# A nanobody against a Listeria PTS subunit IIA

A leucine near the C-terminus of the PTS sugar transporter subunit IIA from Listeria offers a binder both a greasy side chain to pack against and a backbone to hydrogen bond with. Here a 119-residue nanobody (VHH) is varied against the surrounding site. All structures and binding outcomes are computed, and none has been tested experimentally.

The target sequence, possibly a single domain, is: MRDLLIVTHGKFGEELIKSAAMIIGENESIHAISLMPEEGPTDLQQKIEQLIDQKPTLKDAIVMADLLGGTPCNVLLRMMDDHPNWAVYSGVNLPMILSFVNQQFLESEEDRIMADGKEGIVDIRVLKTSLLMDEDE

The starting nanobody is: QVQLVESGGGLVQAGGTLKLSCAASGSISRMQVMAWYRQAPGKQRELVASIFKLGGTFYADSVKGRFTISKDNAENTLYLRMNSLKPEDTAVYYCKAIRQIGGELVNYWGQGTQVTVSS

This is the structural model for those sequences.
Amino acid sequence: MRDLLIVTHGKFGEELIKSAAMIIGENESIHAISLMPEEGPTDLQQKIEQLIDQKPTLKDAIVMADLLGGTPCNVLLRMMDDHPNWAVYSGVNLPMILSFVNQQFLESEEDRIMADGKEGIVDIRVLKTSLLMDEDE
Amino acid sequence: QVQLVESGGGLVQAGGTLKLSCAASGSISRMQVMAWYRQAPGKQRELVASIFKLGGTFYADSVKGRFTISKDNAENTLYLRMNSLKPEDTAVYYCKAIRQIGGELVNYWGQGTQVTVSS
């Protein structure tokens, strides 16, 4: 069973974990590393390496970054050569975190993280129309 | 293709209780929302209750406090428990599921089950 590592500009990842906990409770398998305004890529890589030293299970983690092409994602991309078992995603959102927890609960090898992340983004106006209209069926 | 089949309807006296079931031929865990609708004779079909993938619920004002929607992902079944039934609840009840596939919403409907509440 793999842990989740979230790597973001600022404390966004930490706040996502807190929000997820309101829905599904605390989860000790979910970790966050923040790139702070005064830090560069080398600082971030060192923080990630220190966490892995303390939690060797993260050598095989699921990893989520905030923004494709941002410093967190670029650092992770470089680190992937030393972590061939990482599954790495960008564009982290709350549905992706909940997908991780569901996989953990079901002990499933099915990778739903990207699909659940995308499917969690819905135009609510369209959904409301679909719920209130009965003409299509 | 997912098929939905409702059951549990019937005749009940006012004040009574019924539990409707909607059995799905496939997984319901990925449905964005599942819902119960009803249509009384001569009326438009109306939303009764809905339950979202993560468990959030909404109820029409006419049934709030009396009806409870729930689901069991393991059994692929949606439920509607109806308490304190009134003659005005008489209708055909339909199950609906909505799934997002490839950015599009896909609707699935059941065939309906009759609920009749006598005074």
């Amino acid at each position: 069973m793999r842990d989740l590592l979230i790597v973001t500009h600022g404390k966004f990842g930490e706040e996502l974990i807190k929000s997820a906990a309101m829905i599904i409770g605390e989860n000790e398998s979910i970790h966050a590393i923040s790139l702070m305004p005064e830090e560069g890529p080398t600082d971030l890589q060192q923080k990630i390496e220190q966490l892995i030293d303390q939690k060797p299970t993260l050598k095989d983690a699921i990893v989520m970054a905030d923004l494709l092409g941002g410093t967190p994602c670029n650092v992770l991309l470089r680190m992937m050569d030393d972590h061939p078992n990482w599954a790495v995603y960008s564009g982290v959102n709350l549905p992706m975190i909940l997908s991780f927890v569901n996989q953990q609960f079901l002990e499933s090898e099915e990778d739903r993280i990207m699909a659940d992340g995308k499917e969690g983004i819905v135009d609510i106006r369209v959904l409301k129309t679909s719920l209130l209209m009965d003409e299509d069926e | 293709q997912v098929q939905l089949v409702e059951s549990g309807g019937g005749l009940v006296q006012a004040g009574g209780t019924l539990k409707l079931s909607c059995a799905a031929s496939g997984s319901i865990s990925r449905m964005q929302v599942m819902a119960w609708y009803r249509q009384a004779p001569g009326k438009q079909r109306e939303l009764v209750a809905s339950i979202f993938k993560l468990g959030g619920t909404f109820y029409a004002d006419s049934v709030k406090g009396r009806f409870t929607i729930s689901k069991d992902n393991a059994e692929n079944t949606l439920y509607l428990r109806m308490n304190s039934l009134k003659p005005e609840d008489t209708a055909v009840y339909y199950c609906k599921a909505i799934r997002q596939i490839g950015g599009e919403l896909v609707n699935y409907w059941g065939q309906g089950t009759q609920v009749t509440v006598s005074s």

Numbering is sequential along each chain and follows no antibody scheme. The leucine is target L131, which forms a helical hydrophobic patch with V126 and L127. Binder V33, I98 and L105 cover this patch, while framework Y37 bonds to the backbone of L131. Each variant is built on, and compared with, the best design so far, called the reference.

## Around target L131

Variant A35W/L54I behaves in the prediction as a severely compromised binder. Binder A35 (CDR1) grazes target L131 in the reference, and L54 (CDR2) grazes target L98. The variant has no reliable placement. Tryptophan may be too bulky here, although the branching of isoleucine could also matter.

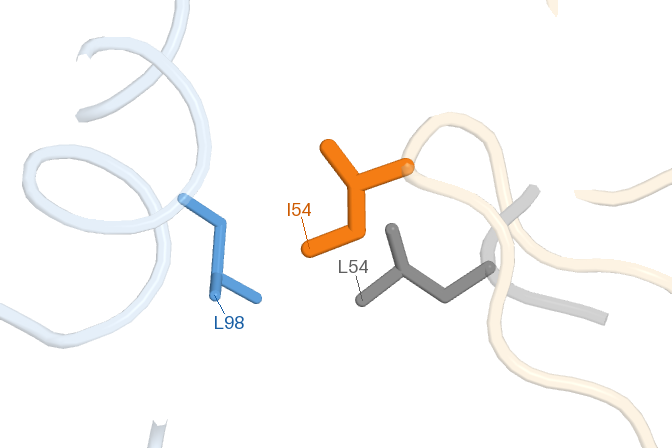
L54I beside target L98, with the old side chain gray, the new one orange and target residues blue. Throughout, dashed lines are the polar contacts of just the one model drawn; some don't hold up in repeat predictions, and the text doesn't count them.

If V33W/K53M/N107Q were made, predicted binding would probably be much weaker. Binder V33 (CDR1) rests on target L131, K53 (CDR2) forms a salt bridge with D116, and N107 (CDR3) hydrogen bonds to S130. Methionine cannot keep the salt bridge and the other side chains grow, but without a trustworthy model the causes cannot be separated.

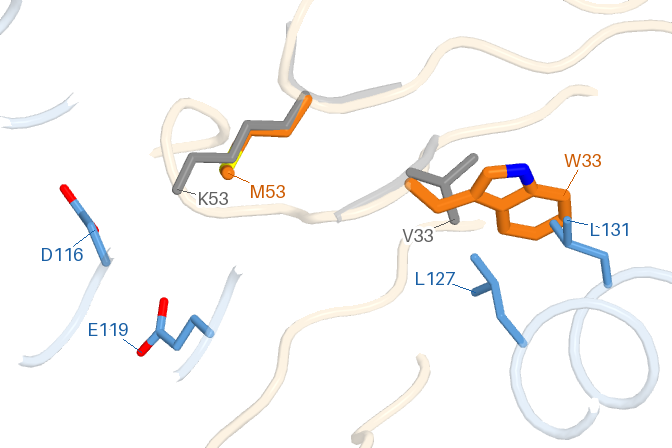
V33W/K53M laid onto the earlier design's pose, with target D116, E119, L127 and L131.

If V33T/I98D is applied, binding is predicted to fall sharply, and no dependable pose emerges. Binder I98 (CDR3) lies against target L127, S130 and L131. Aspartate would bring a charge onto this largely nonpolar surface, probably at a high cost in lost hydration, while threonine adds a hydroxyl nearby.

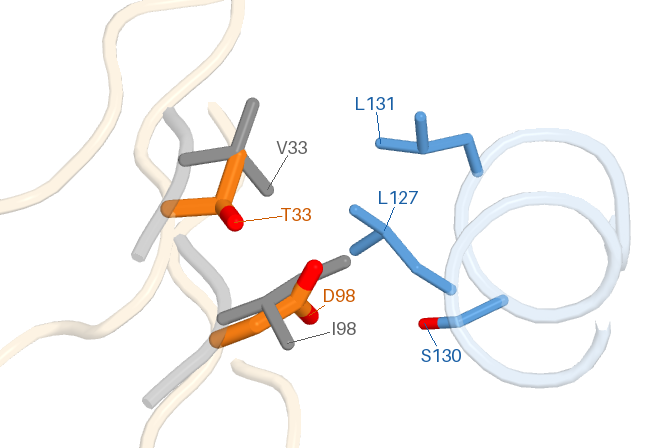
V33T/I98D with target L127, S130 and L131.

Variant V33I/K96T is modelled as a far poorer binder, with an uncertain placement. Isoleucine adds a carbon beside target L131. Threonine is probably too short to keep the hydrogen bond from binder K96 (CDR3) to the backbone of target S130.

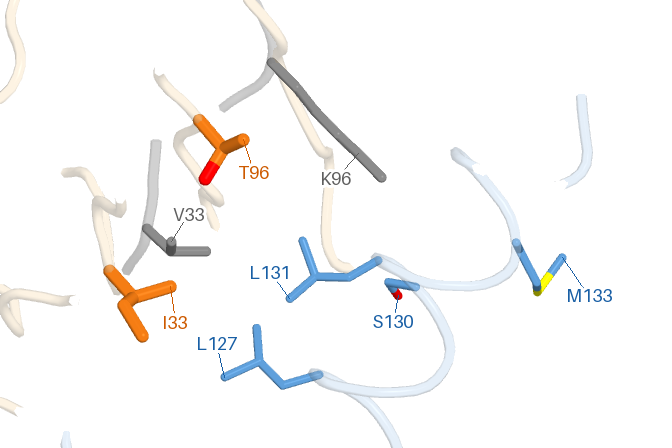
V33I/K96T with target L127, S130, L131 and M133.

With F52L/I98A, predicted binding would be greatly compromised. Binder F52 (CDR2) only brushes target L127, whereas I98 covers the middle of the patch. Shrinking both plausibly leaves the leucines poorly covered, though the complex is too uncertain to show it.

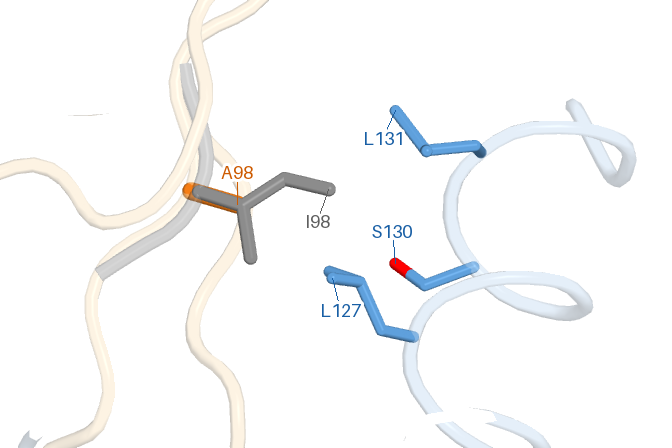
I98A laid onto the earlier design's pose, with target L127, S130 and L131.

## CDR3 along the target surface

Applying I98G/L105Q is expected to lower binding steeply. Binder L105 (CDR3) sits against target V126 and L127. Glutamine makes that position polar and glycine removes the side chain at 98, which together may explain why no credible pose remains.

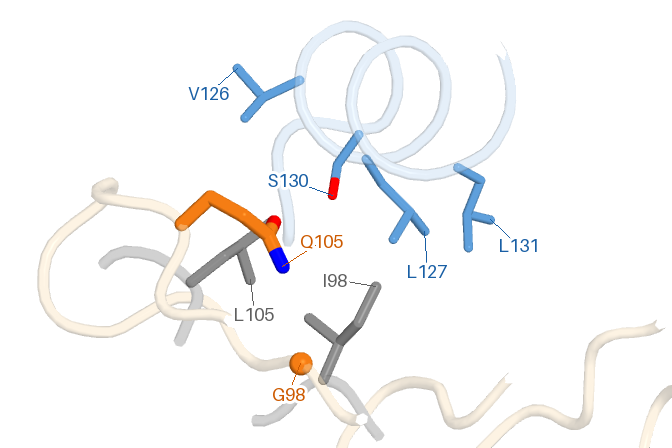
I98G/L105Q with target V126, L127, S130 and L131.

Variant R30K/L105Y is also computed to be a much weaker binder, without a settled pose. Binder R30 (CDR1) pairs with target E110 but also leans on the like-charged R112. Lysine keeps that mixed electrostatic situation, while tyrosine puts a broad ring where leucine meets target V126 and L127.

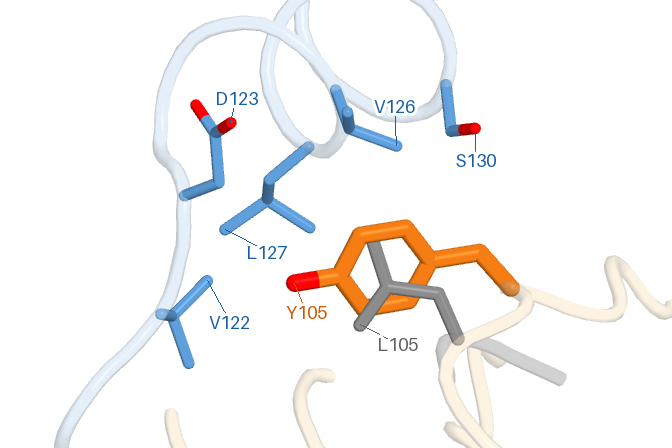
L105Y with target V122, D123, V126, L127 and S130.

If V33A/Q100N were made, predicted binding would suffer badly. Binder Q100 (CDR3) hydrogen bonds to the backbone of target E119 and I121. Asparagine shortens its reach and alanine offers less surface to target L131, but the unresolved complex does not reveal which matters.

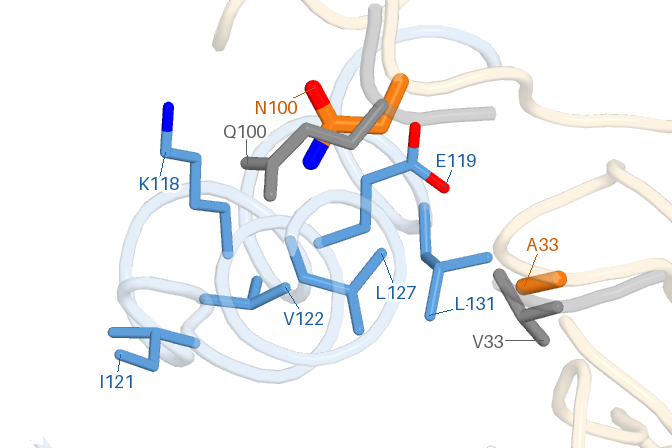
V33A/Q100N with target K118, E119, I121, V122, L127 and L131.

If Q100T/N107D is applied, binding is predicted to go down. Threonine removes the amide that reaches the target backbone, and aspartate can accept but not donate a side-chain hydrogen bond at target S130. The new arrangement cannot be modelled reliably.

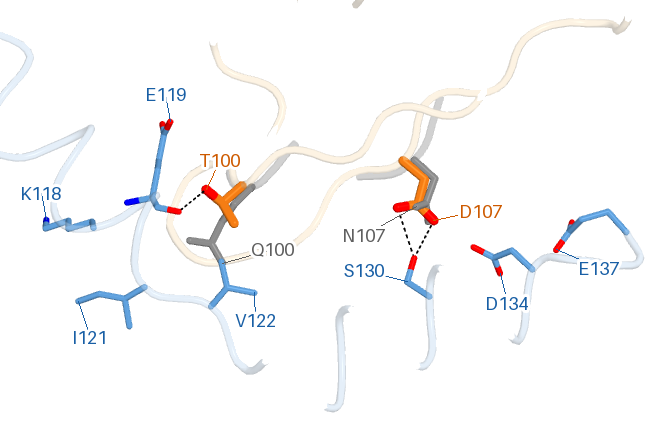
Q100T/N107D with target K118, E119, I121, V122, S130, D134 and E137.

Variant R30L/L105F behaves computationally as a compromised binder, again with no firm placement. Leucine gives up both the attraction to target E110 and the repulsion from R112. Phenylalanine stays hydrophobic, but its flat ring may fit target V126 and L127 poorly.

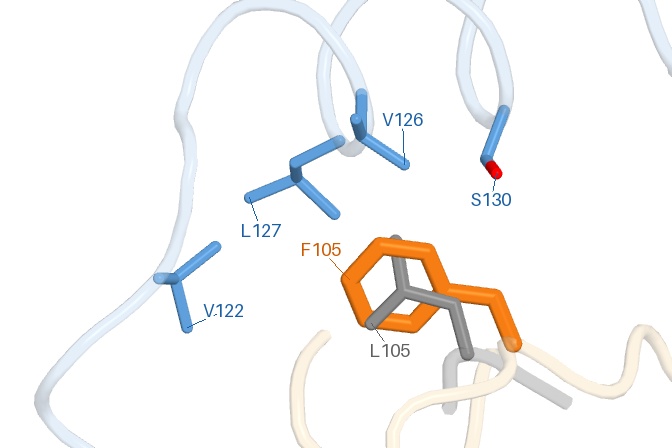
L105F with target V122, V126, L127 and S130.

## The edges of the site

With L54R/L105H, predicted binding would be far weaker. Arginine brings a long, charged side chain toward target L98, and histidine sets a polar ring against V126 and L127. Neither obviously suits these nonpolar partners, and no convincing pose results. The starting design is still the reference.

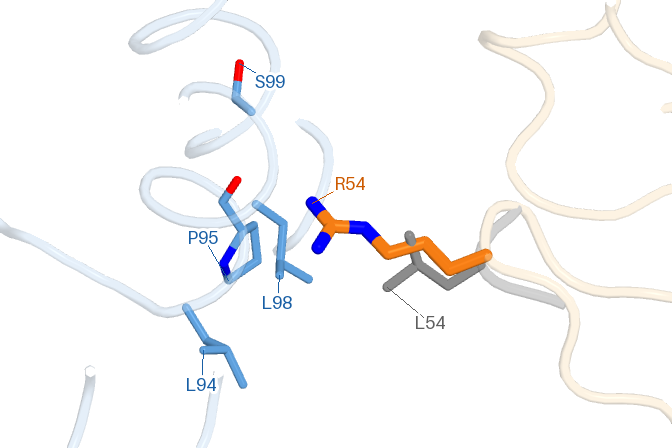
L54R laid onto the earlier design's pose, with target L94, P95, L98 and S99.

Applying R30V/L54A is predicted to raise binding. Binder V30 keeps the packing on target R112 without the charge repulsion, though the salt bridge to E110 is lost. Binder A54 now lightly touches target I23 instead of L98. Relief of repulsion may help, but the earlier R30L/L105F suggests that it is not always sufficient, and neither replacement is tested alone. Both enter the reference.

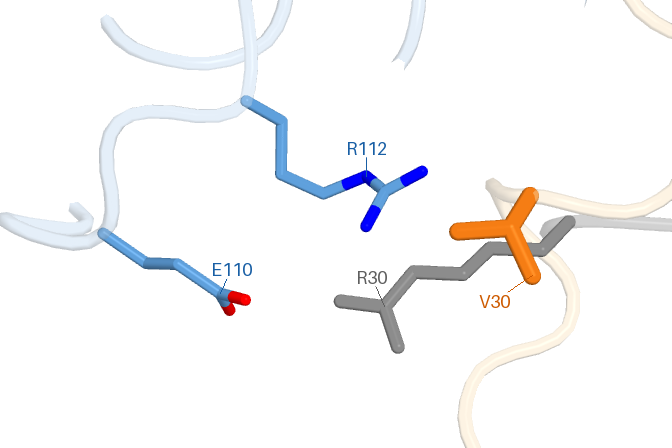
R30V with target E110 and R112.

Variant V33T/L105I is modelled as a weaker binder and is set aside. Binder V33, which in the current reference rests on target L127, moves to L131 as threonine. Binder I105 keeps target V126 but loses L127. Framework L47 gains contact with target L131, apparently without making up for the poorer coverage of L127.

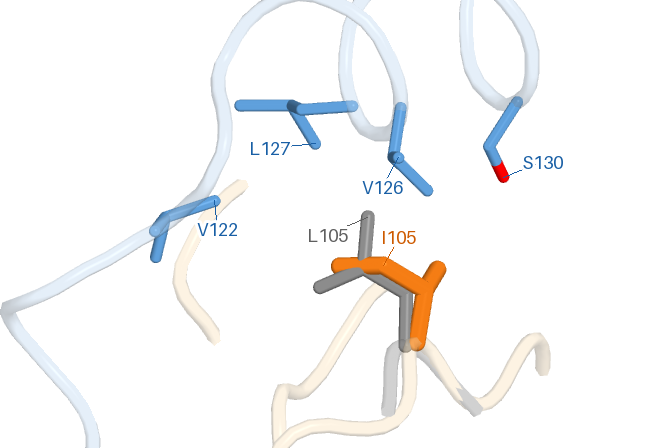
L105I with target V122, V126, L127 and S130.

If F52Y/G56F were made, predicted binding would probably be improved. Binder Y52 skims target L127 and L131 just as phenylalanine does. Binder G56 (CDR2) has no lasting contact, whereas F56 lays its ring on target I23. Elsewhere, binder R45 gains a salt bridge with target E137, and L105 reaches V122. The added hydrophobic contact is a plausible cause, though it is not isolated. This variant becomes the reference.

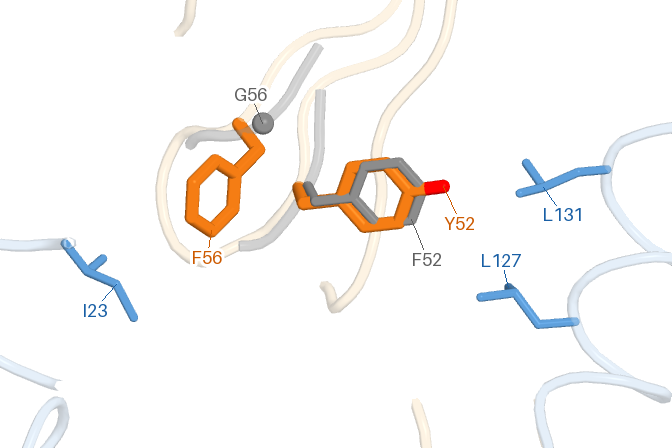
F52Y/G56F with target I23, L127 and L131.

## CDR3 near target E119 and S130

If K96R/Q100A/G102D is applied, binding is expected to go up. Binder R96 keeps the hydrogen bond to the backbone of target S130 and adds one to its side chain, as suits a guanidinium with several donors. Binder A100 still packs on target E119 but gives up V122 and the bond to the I121 backbone. Position 102 (CDR3) has no persistent contact before or after.

Framework Y37, R45 and W109 now gather on target M133, while R45 loses its salt bridges to D134 and E137, and L105 leaves V122. The gains around target S130 and M133 presumably outweigh these losses. All three replacements are carried into the reference.

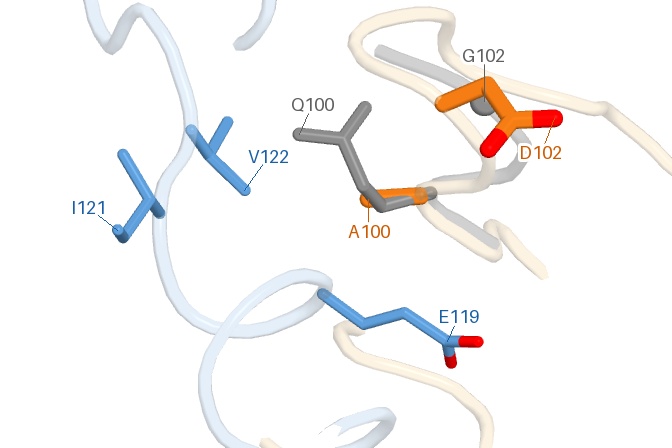
Q100A/G102D with target E119, I121 and V122.

Variant R96T/R99F/L105P is predicted to be a severely compromised binder, with no dependable pose. Threonine probably cannot reach target S130. Replacing binder R99 (CDR3) removes a repulsion from target R112 but also a salt bridge to E119. Proline constrains the loop and withdraws the leucine from target V126 and L127.

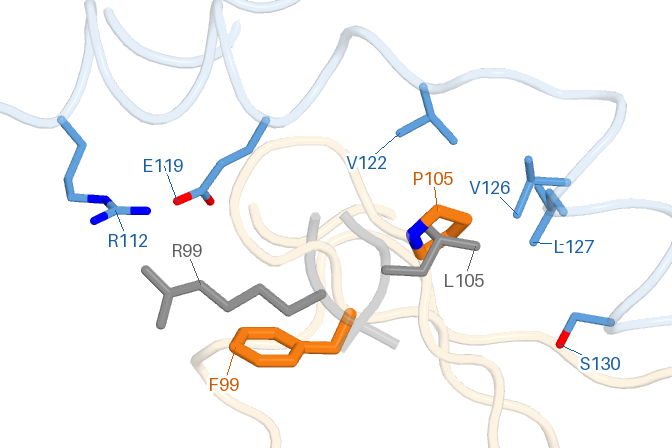
R99F/L105P with target R112, E119, V122, V126, L127 and S130.

## What the target asks of a binder

The best design carries R30V/F52Y/L54A/G56F/K96R/Q100A/G102D. Its modelled interface is confident, and it is predicted to bind far better than the start.

Its sequence is: QVQLVESGGGLVQAGGTLKLSCAASGSISVMQVMAWYRQAPGKQRELVASIYKAGFTFYADSVKGRFTISKDNAENTLYLRMNSLKPEDTAVYYCRAIRAIDGELVNYWGQGTQVTVSS

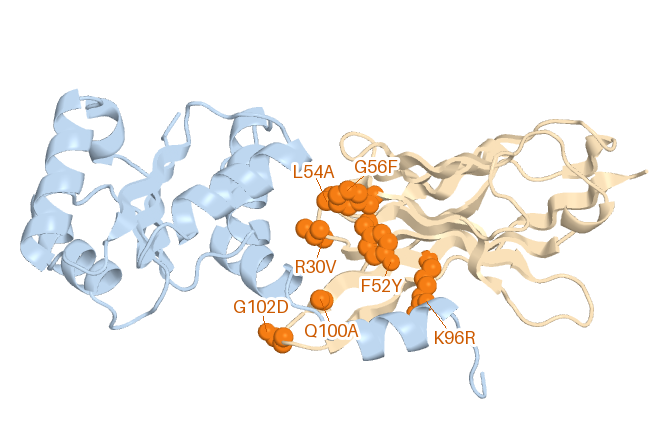
The final complex, target pale blue and binder pale orange, with side chains that differ from the start as orange spheres.

The predictions favor aliphatic cover for target V126, L127 and L131, supplied by binder V33, I98 and L105. Every variant altering one of these fares worse, although each also carries other replacements. At the edges, they favor a small neutral residue at binder 30 against target R112, alanine at 54, and an aromatic ring at 56 on target I23. Framework Y37, R45 and W109 pack around target M133.

The favored polar contacts join binder R96 to target S130, K53 to D116, R99 to E119, and Q32 and Y37 to the backbones of E119 and L131, respectively. Glutamine at binder 100 appears dispensable in this setting. The predictions argue against charge or truncation at binder 98, rings or polar groups at 105, a short side chain at 96, and changes that uncover target L127.